# Minibinder variants against methylated-DNA--[protein]-cysteine S-methyltransferase

The target was methylated-DNA--[protein]-cysteine S-methyltransferase.

Target sequence: MTKKTEFEKAVLVATFKIPKGKVSTYKKIAEKIGRPRAYRAVGNALHKNPLAPVVPCHRVVKSDGGFGGERRGAESRRSLLEKEGIPTENGRVTISEDIVV

Starting binder: NNSGGEEELSPAEYELVLFILDAMSEALEEGDYEAYLEAIREIRRRMEEVPISEEDREELEDAIRYIERLAEANR

In silico complex, binder last:
Amino acid sequence: MTKKTEFEKAVLVATFKIPKGKVSTYKKIAEKIGRPRAYRAVGNALHKNPLAPVVPCHRVVKSDGGFGGERRGAESRRSLLEKEGIPTENGRVTISEDIVV
Amino acid sequence: NNSGGEEELSPAEYELVLFILDAMSEALEEGDYEAYLEAIREIRRRMEEVPISEEDREELEDAIRYIERLAEANR
Repeated sequence: MTKKTEFEKAVLVATFKIPKGKVSTYKKIAEKIGRPRAYRAVGNALHKNPLAPVVPCHRVVKSDGGFGGERRGAESRRSLLEKEGIPTENGRVTISEDIVV
Repeated sequence: NNSGGEEELSPAEYELVLFILDAMSEALEEGDYEAYLEAIREIRRRMEEVPISEEDREELEDAIRYIERLAEANR
């Protein structure tokens, strides 16, 4: 943590707060931390420094419900979300206001 | 909406989460049982000092439980 930028810390904190049964998006995380255009950088921050198991990066998806990153990791994240009760269809989260934070 | 960037996290909760992540990061680097137990102990102590909603408390307890499982796995 001490070597992470303030931006990276903010991303990890916002991601930590995503509860089970919910998801967020790279765009919403960027908005929450005051950097609404930095959604690609949010993705980079999560990719570089996941604090699994405590930081639930699997709960951050694209605005269309798709998973960022490599295909193999995407399947693992989808499986975790399904176990948490998140609806998915054809490899995508079914986005609704009820589950997106 | 501008209040959305304003702390749905209180300043105290934000600092608590940072504390947890820092404690966890240090414990993971050491990777031993006692490091995880020390992290848990410090996290619980700090939780008593910070006003925490019931919903946030449940998430924090889940995180602690997860760290406890890591501790047992590294005994």

All structures and effects on binding described here were computed, and none was measured.

1. Valine 17, in the binder's first helix, was changed to alanine. The valine had rested against the target's Val13 and Phe16. The candidate ranked worse than the starting design, which remained the incumbent. No reliable pose was obtained, but alanine was probably too short to cover these two hydrophobic side chains.

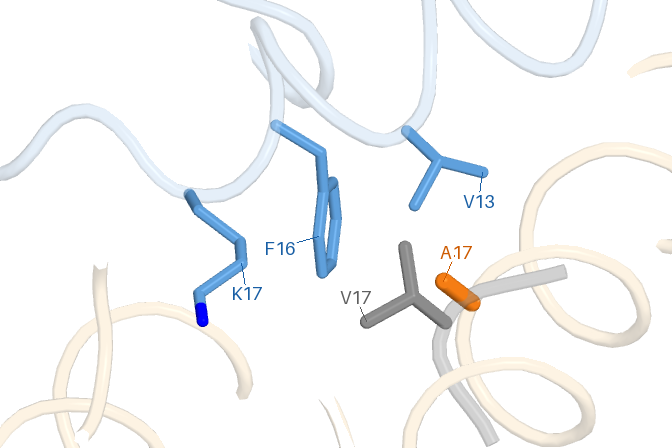
Binder valine 17 to alanine, with the old side chain in gray, the new one in orange, and target Val13, Phe16 and Lys17 in blue. Each close-up shows one of several predicted models, with close polar atoms joined by dashes; only those that persist from model to model count as bonds in the text.

2. Tyrosine 14, a first-helix residue that lay against target Val13, was changed to leucine. Computed binding went down, and the tyrosine stayed. The binder could not be placed with confidence, so there were no new contacts from which to infer a cause.

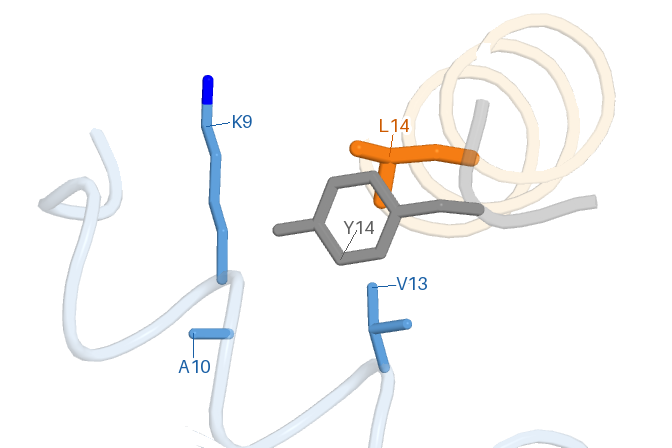
Binder tyrosine 14 to leucine, beside target Lys9, Ala10 and Val13.

3. In the binder's third helix, leucine 60 was changed to phenylalanine. The leucine had touched target Phe16. This candidate was predicted to bind better and became the incumbent. Phe60 met the same target residue, and binder Met24 gained a contact with target Leu51. The larger, aromatic side chain may have fitted against the ring of Phe16 more fully than leucine did.

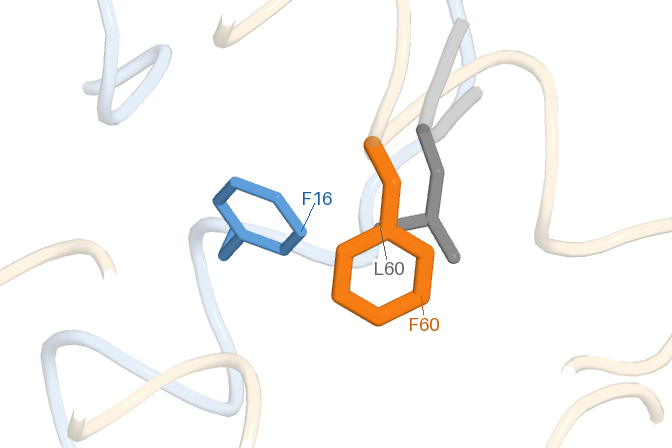
Binder leucine 60 to phenylalanine, next to target Phe16.

4. Aspartate 22, which only grazed target Met1 and Thr2 from the first helix, was changed to leucine. The candidate ranked worse and was set aside. Leu22 found no lasting partner on the target, and binder Glu59 lost its contact with target Phe16. The substitution probably left a hydrophobic group exposed where a charged one had been well solvated.

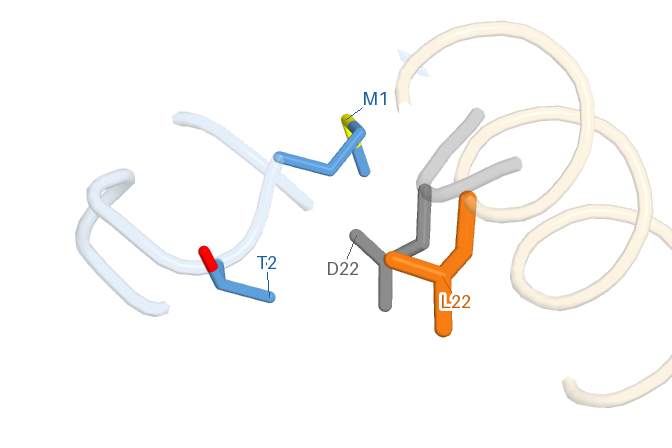
Binder aspartate 22 to leucine, near target Met1 and Thr2.

5. Two first-helix substitutions were made together, tyrosine 14 to glutamate and glutamate 29 to arginine. The tyrosine had leaned on target Val13, while the glutamate had scarcely reached target Met1. Computed binding fell sharply, and neither substitution was kept. There was no dependable pose, and the loss could not be assigned to either substitution alone.

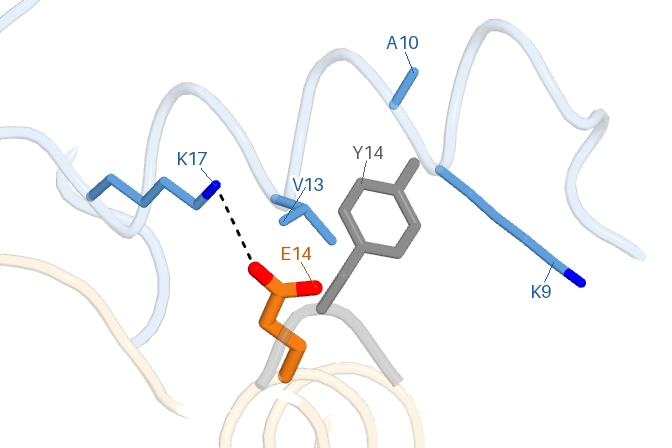
Binder tyrosine 14 to glutamate, with target Lys9, Ala10, Val13 and Lys17.

6. Leucine 18 was changed to phenylalanine, at a first-helix position that had nestled against target Lys9 and Val13. The candidate ranked far worse than the incumbent and was dropped. Its placement on the target was uncertain. A plausible reading was that the rigid ring did not fit a space that accommodated the smaller, more flexible leucine.

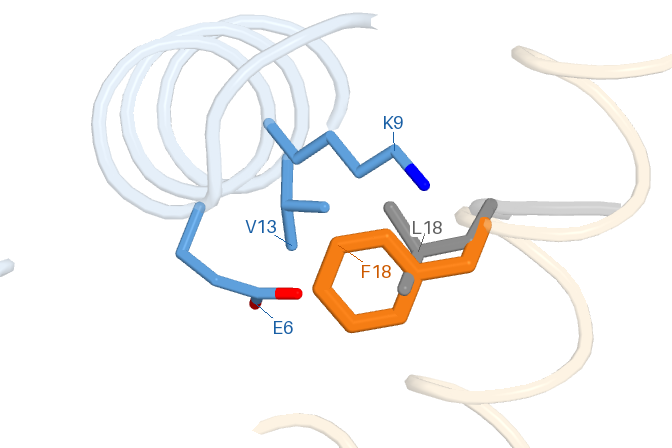
Binder leucine 18 to phenylalanine, with target Glu6, Lys9 and Val13.

7. This candidate combined tyrosine 14 to methionine with leucine 21 to alanine, both in the first helix. Tyr14 had contacted target Val13, and Leu21 had sat among target Leu12, Leu51 and Val55. The pair was predicted to diminish binding greatly and was discarded. No trustworthy pose emerged. Shortening Leu21 may have left a hydrophobic patch uncovered, although losing the tyrosine could also have contributed.

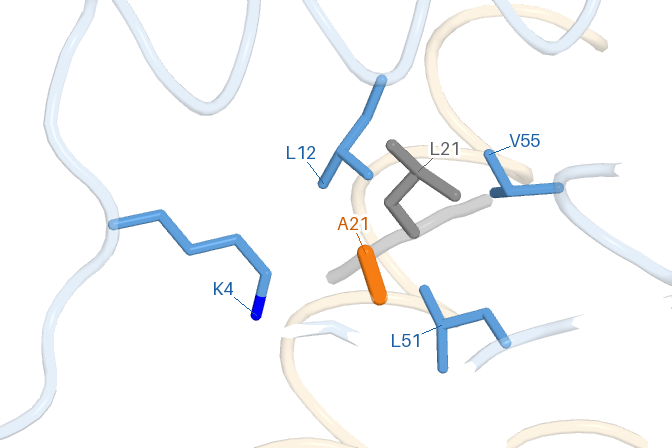
Binder leucine 21 to alanine, among target Lys4, Leu12, Leu51 and Val55.

8. Glutamate 29 in the first helix was changed to phenylalanine, and isoleucine 67 in the third to valine. The glutamate had only brushed target Met1, and the isoleucine had no consistent contact with the target. The candidate was predicted to bind worse, so the incumbent stood. Neither new residue engaged the target, and binder Met24 lost its contact with target Leu51. Either substitution might have disturbed the helices indirectly.

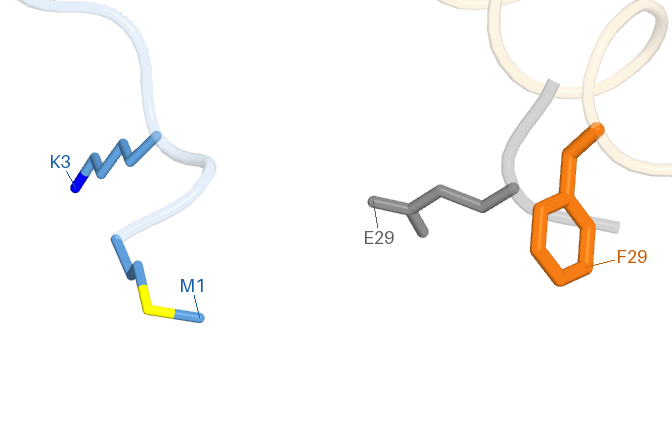
Binder glutamate 29 to phenylalanine, near target Met1 and Lys3.

9. Glutamate 6, in the binder's N-terminal loop, was changed to tyrosine. The glutamate had made no stable contact with the target. Computed binding went up, making this the new incumbent. Tyr6 formed a hydrogen bond to the backbone of target Ala14 and lay against target Lys17, Ile18, Lys32 and Val101. Tyrosine probably suited the site because its ring could cover hydrophobic residues and lysine carbon chains while its hydroxyl offered a polar anchor.

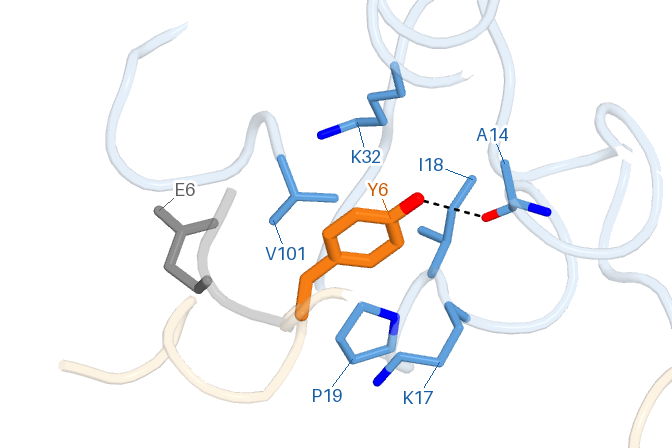
Binder glutamate 6 to tyrosine, with the old binder laid onto the new pose, among target Ala14, Lys17, Ile18, Lys32 and Val101.

10. Tyrosine 6 was next changed to isoleucine. The tyrosine had bonded to the backbone of target Ala14 and touched target Lys17, Ile18, Lys32 and Val101. The candidate ranked worse, and Tyr6 was retained. Ile6 reached only the two lysines, and binder Ala63 lost contact with target Val54. Hydrophobicity alone apparently did not replace the reach and hydrogen bond of tyrosine.

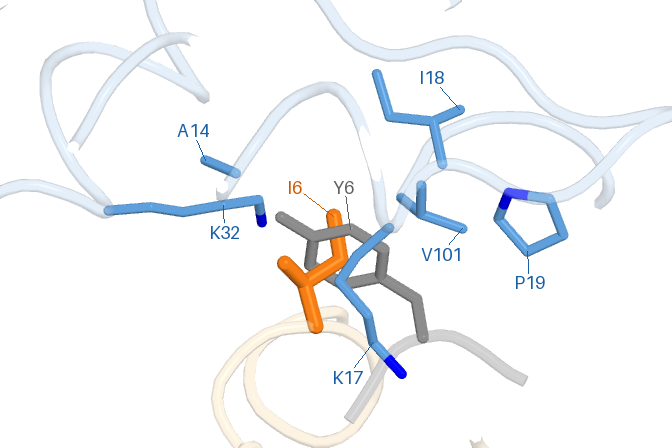
Binder tyrosine 6 to isoleucine, with target Ala14, Lys17, Ile18, Lys32 and Val101.

11. In the same loop, glutamate 7 was changed to leucine. The glutamate had made a hydrogen bond from its backbone to target Lys17. The substitution was predicted to boost binding and was carried forward. Leu7 made a backbone-to-backbone hydrogen bond with Lys17 and also packed against it. That closer fit seemed to outweigh the loss of a salt bridge between binder Asp56 and target Lys17, and of a contact between binder Ala63 and target Phe16.

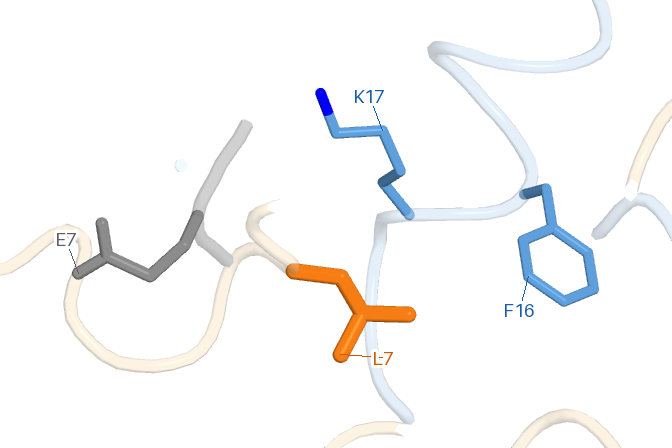
Binder glutamate 7 to leucine, beside target Phe16 and Lys17.

12. Tyrosine 66, which covered target Pro53 and Val54 from the third helix, was changed to tryptophan. Computed binding went down, leaving the incumbent in place. Trp66 kept only the contact with Pro53. In the binder's first helix, Ser25 gained a hydrogen bond to target Lys4 and Glu29 met target Met1, but Leu21 lost target Met1 and Val55, and Asp22 lost its hydrogen bond to the Met1 backbone. The bulkier ring may have shifted the binder's seating.

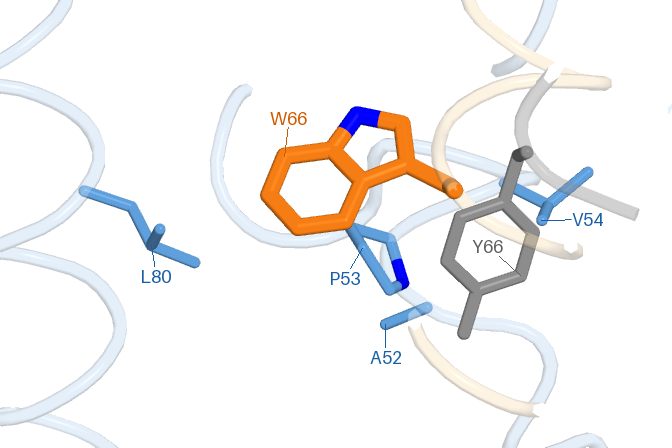
Binder tyrosine 66 to tryptophan, with target Ala52, Pro53, Val54 and Leu80.

13. Tyrosine 6 and tyrosine 14 were both changed to glutamate. The former had occupied the site formed by target Ala14, Lys17, Ile18, Lys32 and Val101, and the latter had touched target Val13. The candidate ranked about level with the incumbent, which was kept. Both glutamates packed against target Lys17, and Glu14 still touched Val13. Salt bridges joined binder Glu6 to target Lys32 and binder Glu14 to target Lys17. Binder Leu9 gained target Phe16, while binder Leu21 lost target Met1. Pairing with the lysines may have offset the loss of the rings.

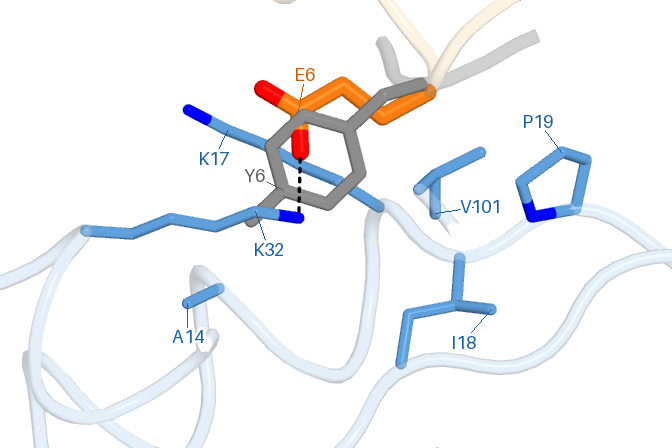
Binder tyrosine 6 to glutamate, with target Ala14, Lys17, Ile18, Lys32 and Val101.

14. Asparagine 2, near the tip of the N-terminal loop, was changed to isoleucine. It had made only glancing contact with target Glu97. The candidate was predicted to bind far worse and was not adopted. Ile2 had no regular partner, and binder Leu21 and Asp22 both lost their contacts with target Met1. These small changes did not explain so large a drop.

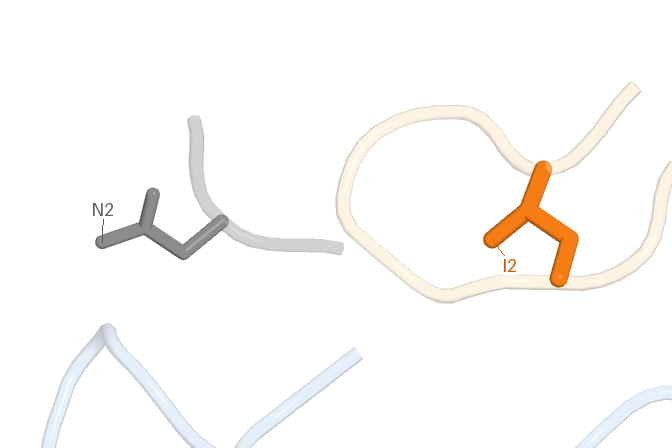
Binder asparagine 2 to isoleucine, with the old binder laid onto the new pose and no target residue close enough to draw.

15. Leucine 9, a loop residue resting on target Lys17, was changed to tryptophan. Computed binding dropped steeply, and the leucine stayed. Trp9 bonded to the backbone of target Val13 and touched Val13, Phe16 and Lys17, while binder Asp56 and Ala63 regained target Lys17 and Phe16, respectively. However, binder Tyr6 lost its hydrogen bond to target Ala14 and its packing against target Lys17 and Ile18. The large ring appeared to gain its contacts by displacing a more valuable neighbor.

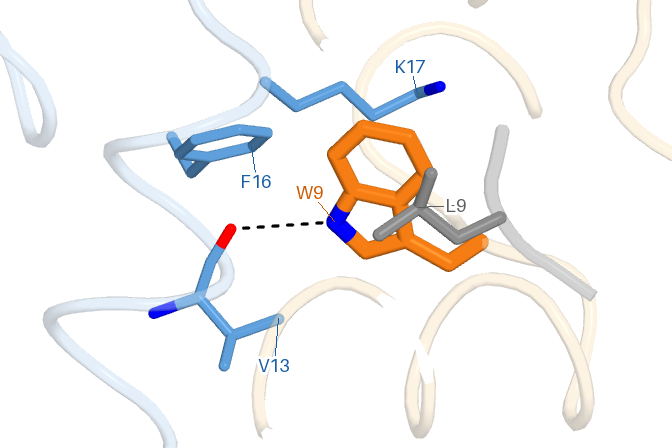
Binder leucine 9 to tryptophan, beside target Val13, Phe16 and Lys17.

16. Tyrosine 14 to leucine was tried again, now in a binder carrying Tyr6, Leu7 and Phe60. The tyrosine had still been lying against target Val13. This time the candidate ranked far worse, and it was set aside. Leu14 also touched Val13, while binder Ser25 gained a hydrogen bond to target Lys4 and binder Leu21 lost target Met1. The contacts left the penalty largely unexplained, but suggested that touching Val13 was not sufficient.

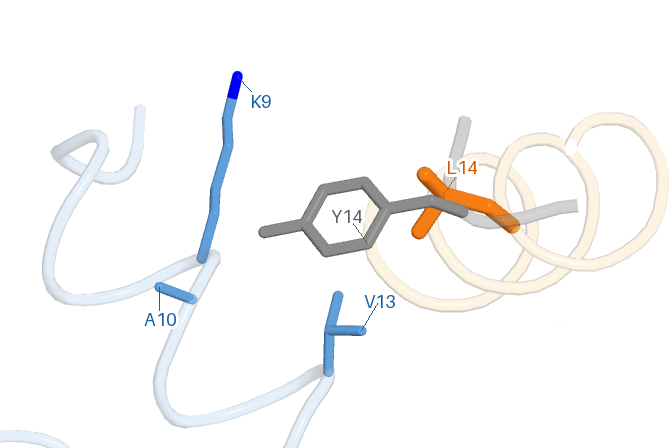
Binder tyrosine 14 to leucine, with target Lys9, Ala10 and Val13.

17. Valine 17 to alanine was also repeated on this incumbent, where the valine spanned target Val13 and Phe16. The substitution was predicted to diminish binding severely and was rejected. Ala17 reached Phe16 but no longer Val13. Binder Tyr66 picked up target Ala52, and binder Asp22 lost its hydrogen bond to target Met1. Valine's branched side chain was probably needed to fill the space between the two helices.

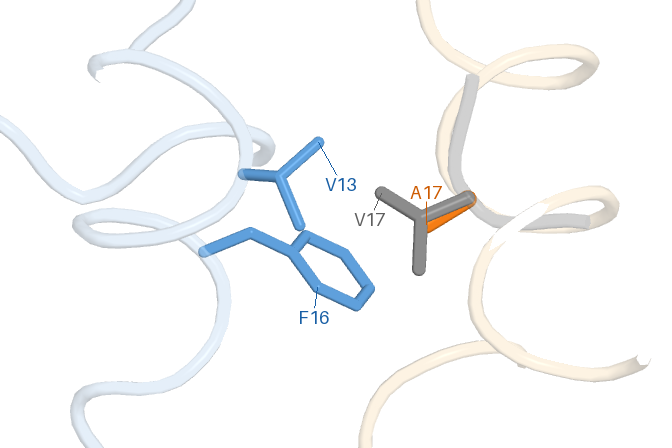
Binder valine 17 to alanine, against target Val13 and Phe16.

18. In the third helix, aspartate 56 was changed to leucine and glutamate 59 to phenylalanine. Asp56 no longer had a steady partner on the target, and Glu59 had touched target Phe16. The candidate ranked better and became the incumbent. Leu56 packed against Phe16, and Phe59 stretched across target Phe16, Lys17, Ile18 and Pro19. The hydrogen bond to the target's Met1 backbone passed from binder Asp22 to Ser25. Fuller burial of the surface around Phe16 was a likely cause, though neither substitution was tested alone.

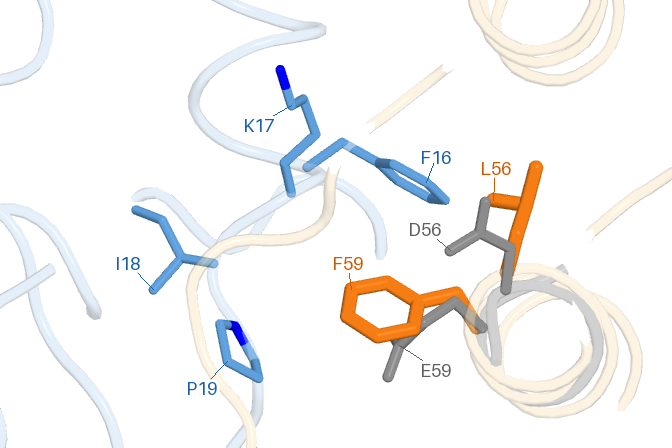
Binder glutamate 59 to phenylalanine and aspartate 56 to leucine, with target Phe16, Lys17, Ile18 and Pro19.

19. In the N-terminal loop, tyrosine 6 was changed to leucine and leucine 7 to glutamine. Tyr6 had bonded to target Ala14 and contacted target Lys17, Ile18, Lys32 and Val101, while Leu7 had held Lys17 through packing and a backbone hydrogen bond. The candidate was predicted to bind far worse, and both substitutions were discarded. No reliable pose was found. The loop may have lost its hold, but the two effects could not be separated.

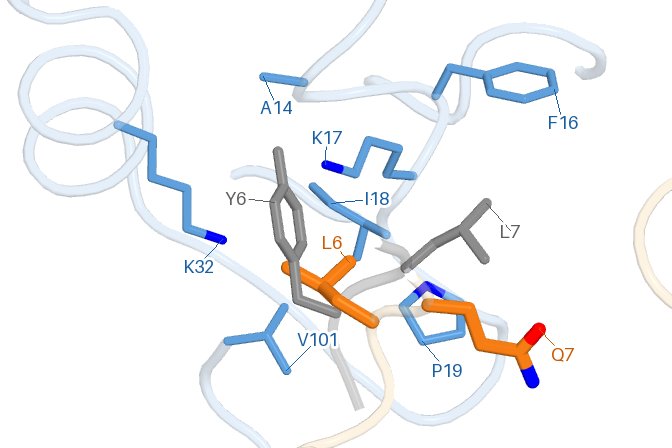
Binder tyrosine 6 to leucine and leucine 7 to glutamine, with target Ala14, Lys17, Ile18, Lys32 and Val101.

Candidate 18 was the best design overall. It ranked far better than the start, and its interface was predicted with confidence. It carried glutamate 6 to tyrosine, glutamate 7 to leucine, aspartate 56 to leucine, glutamate 59 to phenylalanine and leucine 60 to phenylalanine.

Final binder: NNSGGYLELSPAEYELVLFILDAMSEALEEGDYEAYLEAIREIRRRMEEVPISEELREFFEDAIRYIERLAEANR

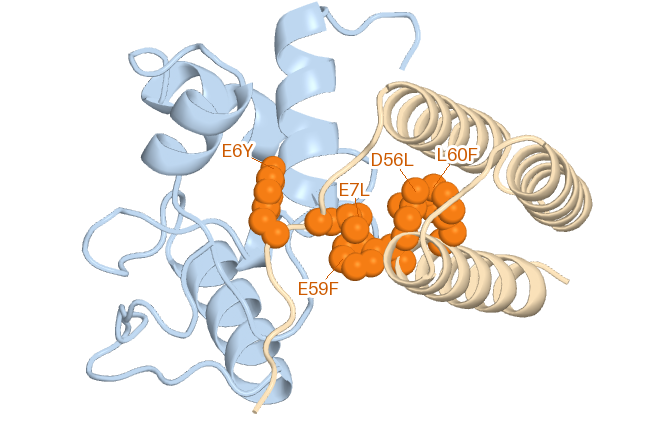
The final complex, with the target in pale blue, the binder in pale orange and the side chains that differ from the start as orange spheres.

The predictions favored a binder that enclosed target Val13, Phe16 and Lys17 in mostly hydrophobic side chains. In the binder's first helix, that meant Tyr14, Val17 and Leu18 around Val13. In the third, it meant an aromatic residue at position 60, joined by Leu56 and Phe59 around Phe16. The N-terminal loop did best with tyrosine at position 6, bonded to the target backbone, and leucines at positions 7 and 9 along Lys17. Glutamates at positions 6 and 14 together, paired with target lysines, were tolerated without gain. Binder Leu21, Met24, Ala63 and Tyr66 covered a second hydrophobic patch, formed by target Leu51, Pro53, Val54 and Val55.

The predictions disfavored shrinking binder Val17, placing isoleucine at position 6 or leucine at position 14, and putting larger rings at positions 9, 18 or 66. They also went against hydrophobic residues that found no partner on the target, as at binder positions 2 and 22. Added bulk was favored where it reached target surface without dislodging the binder's existing anchors.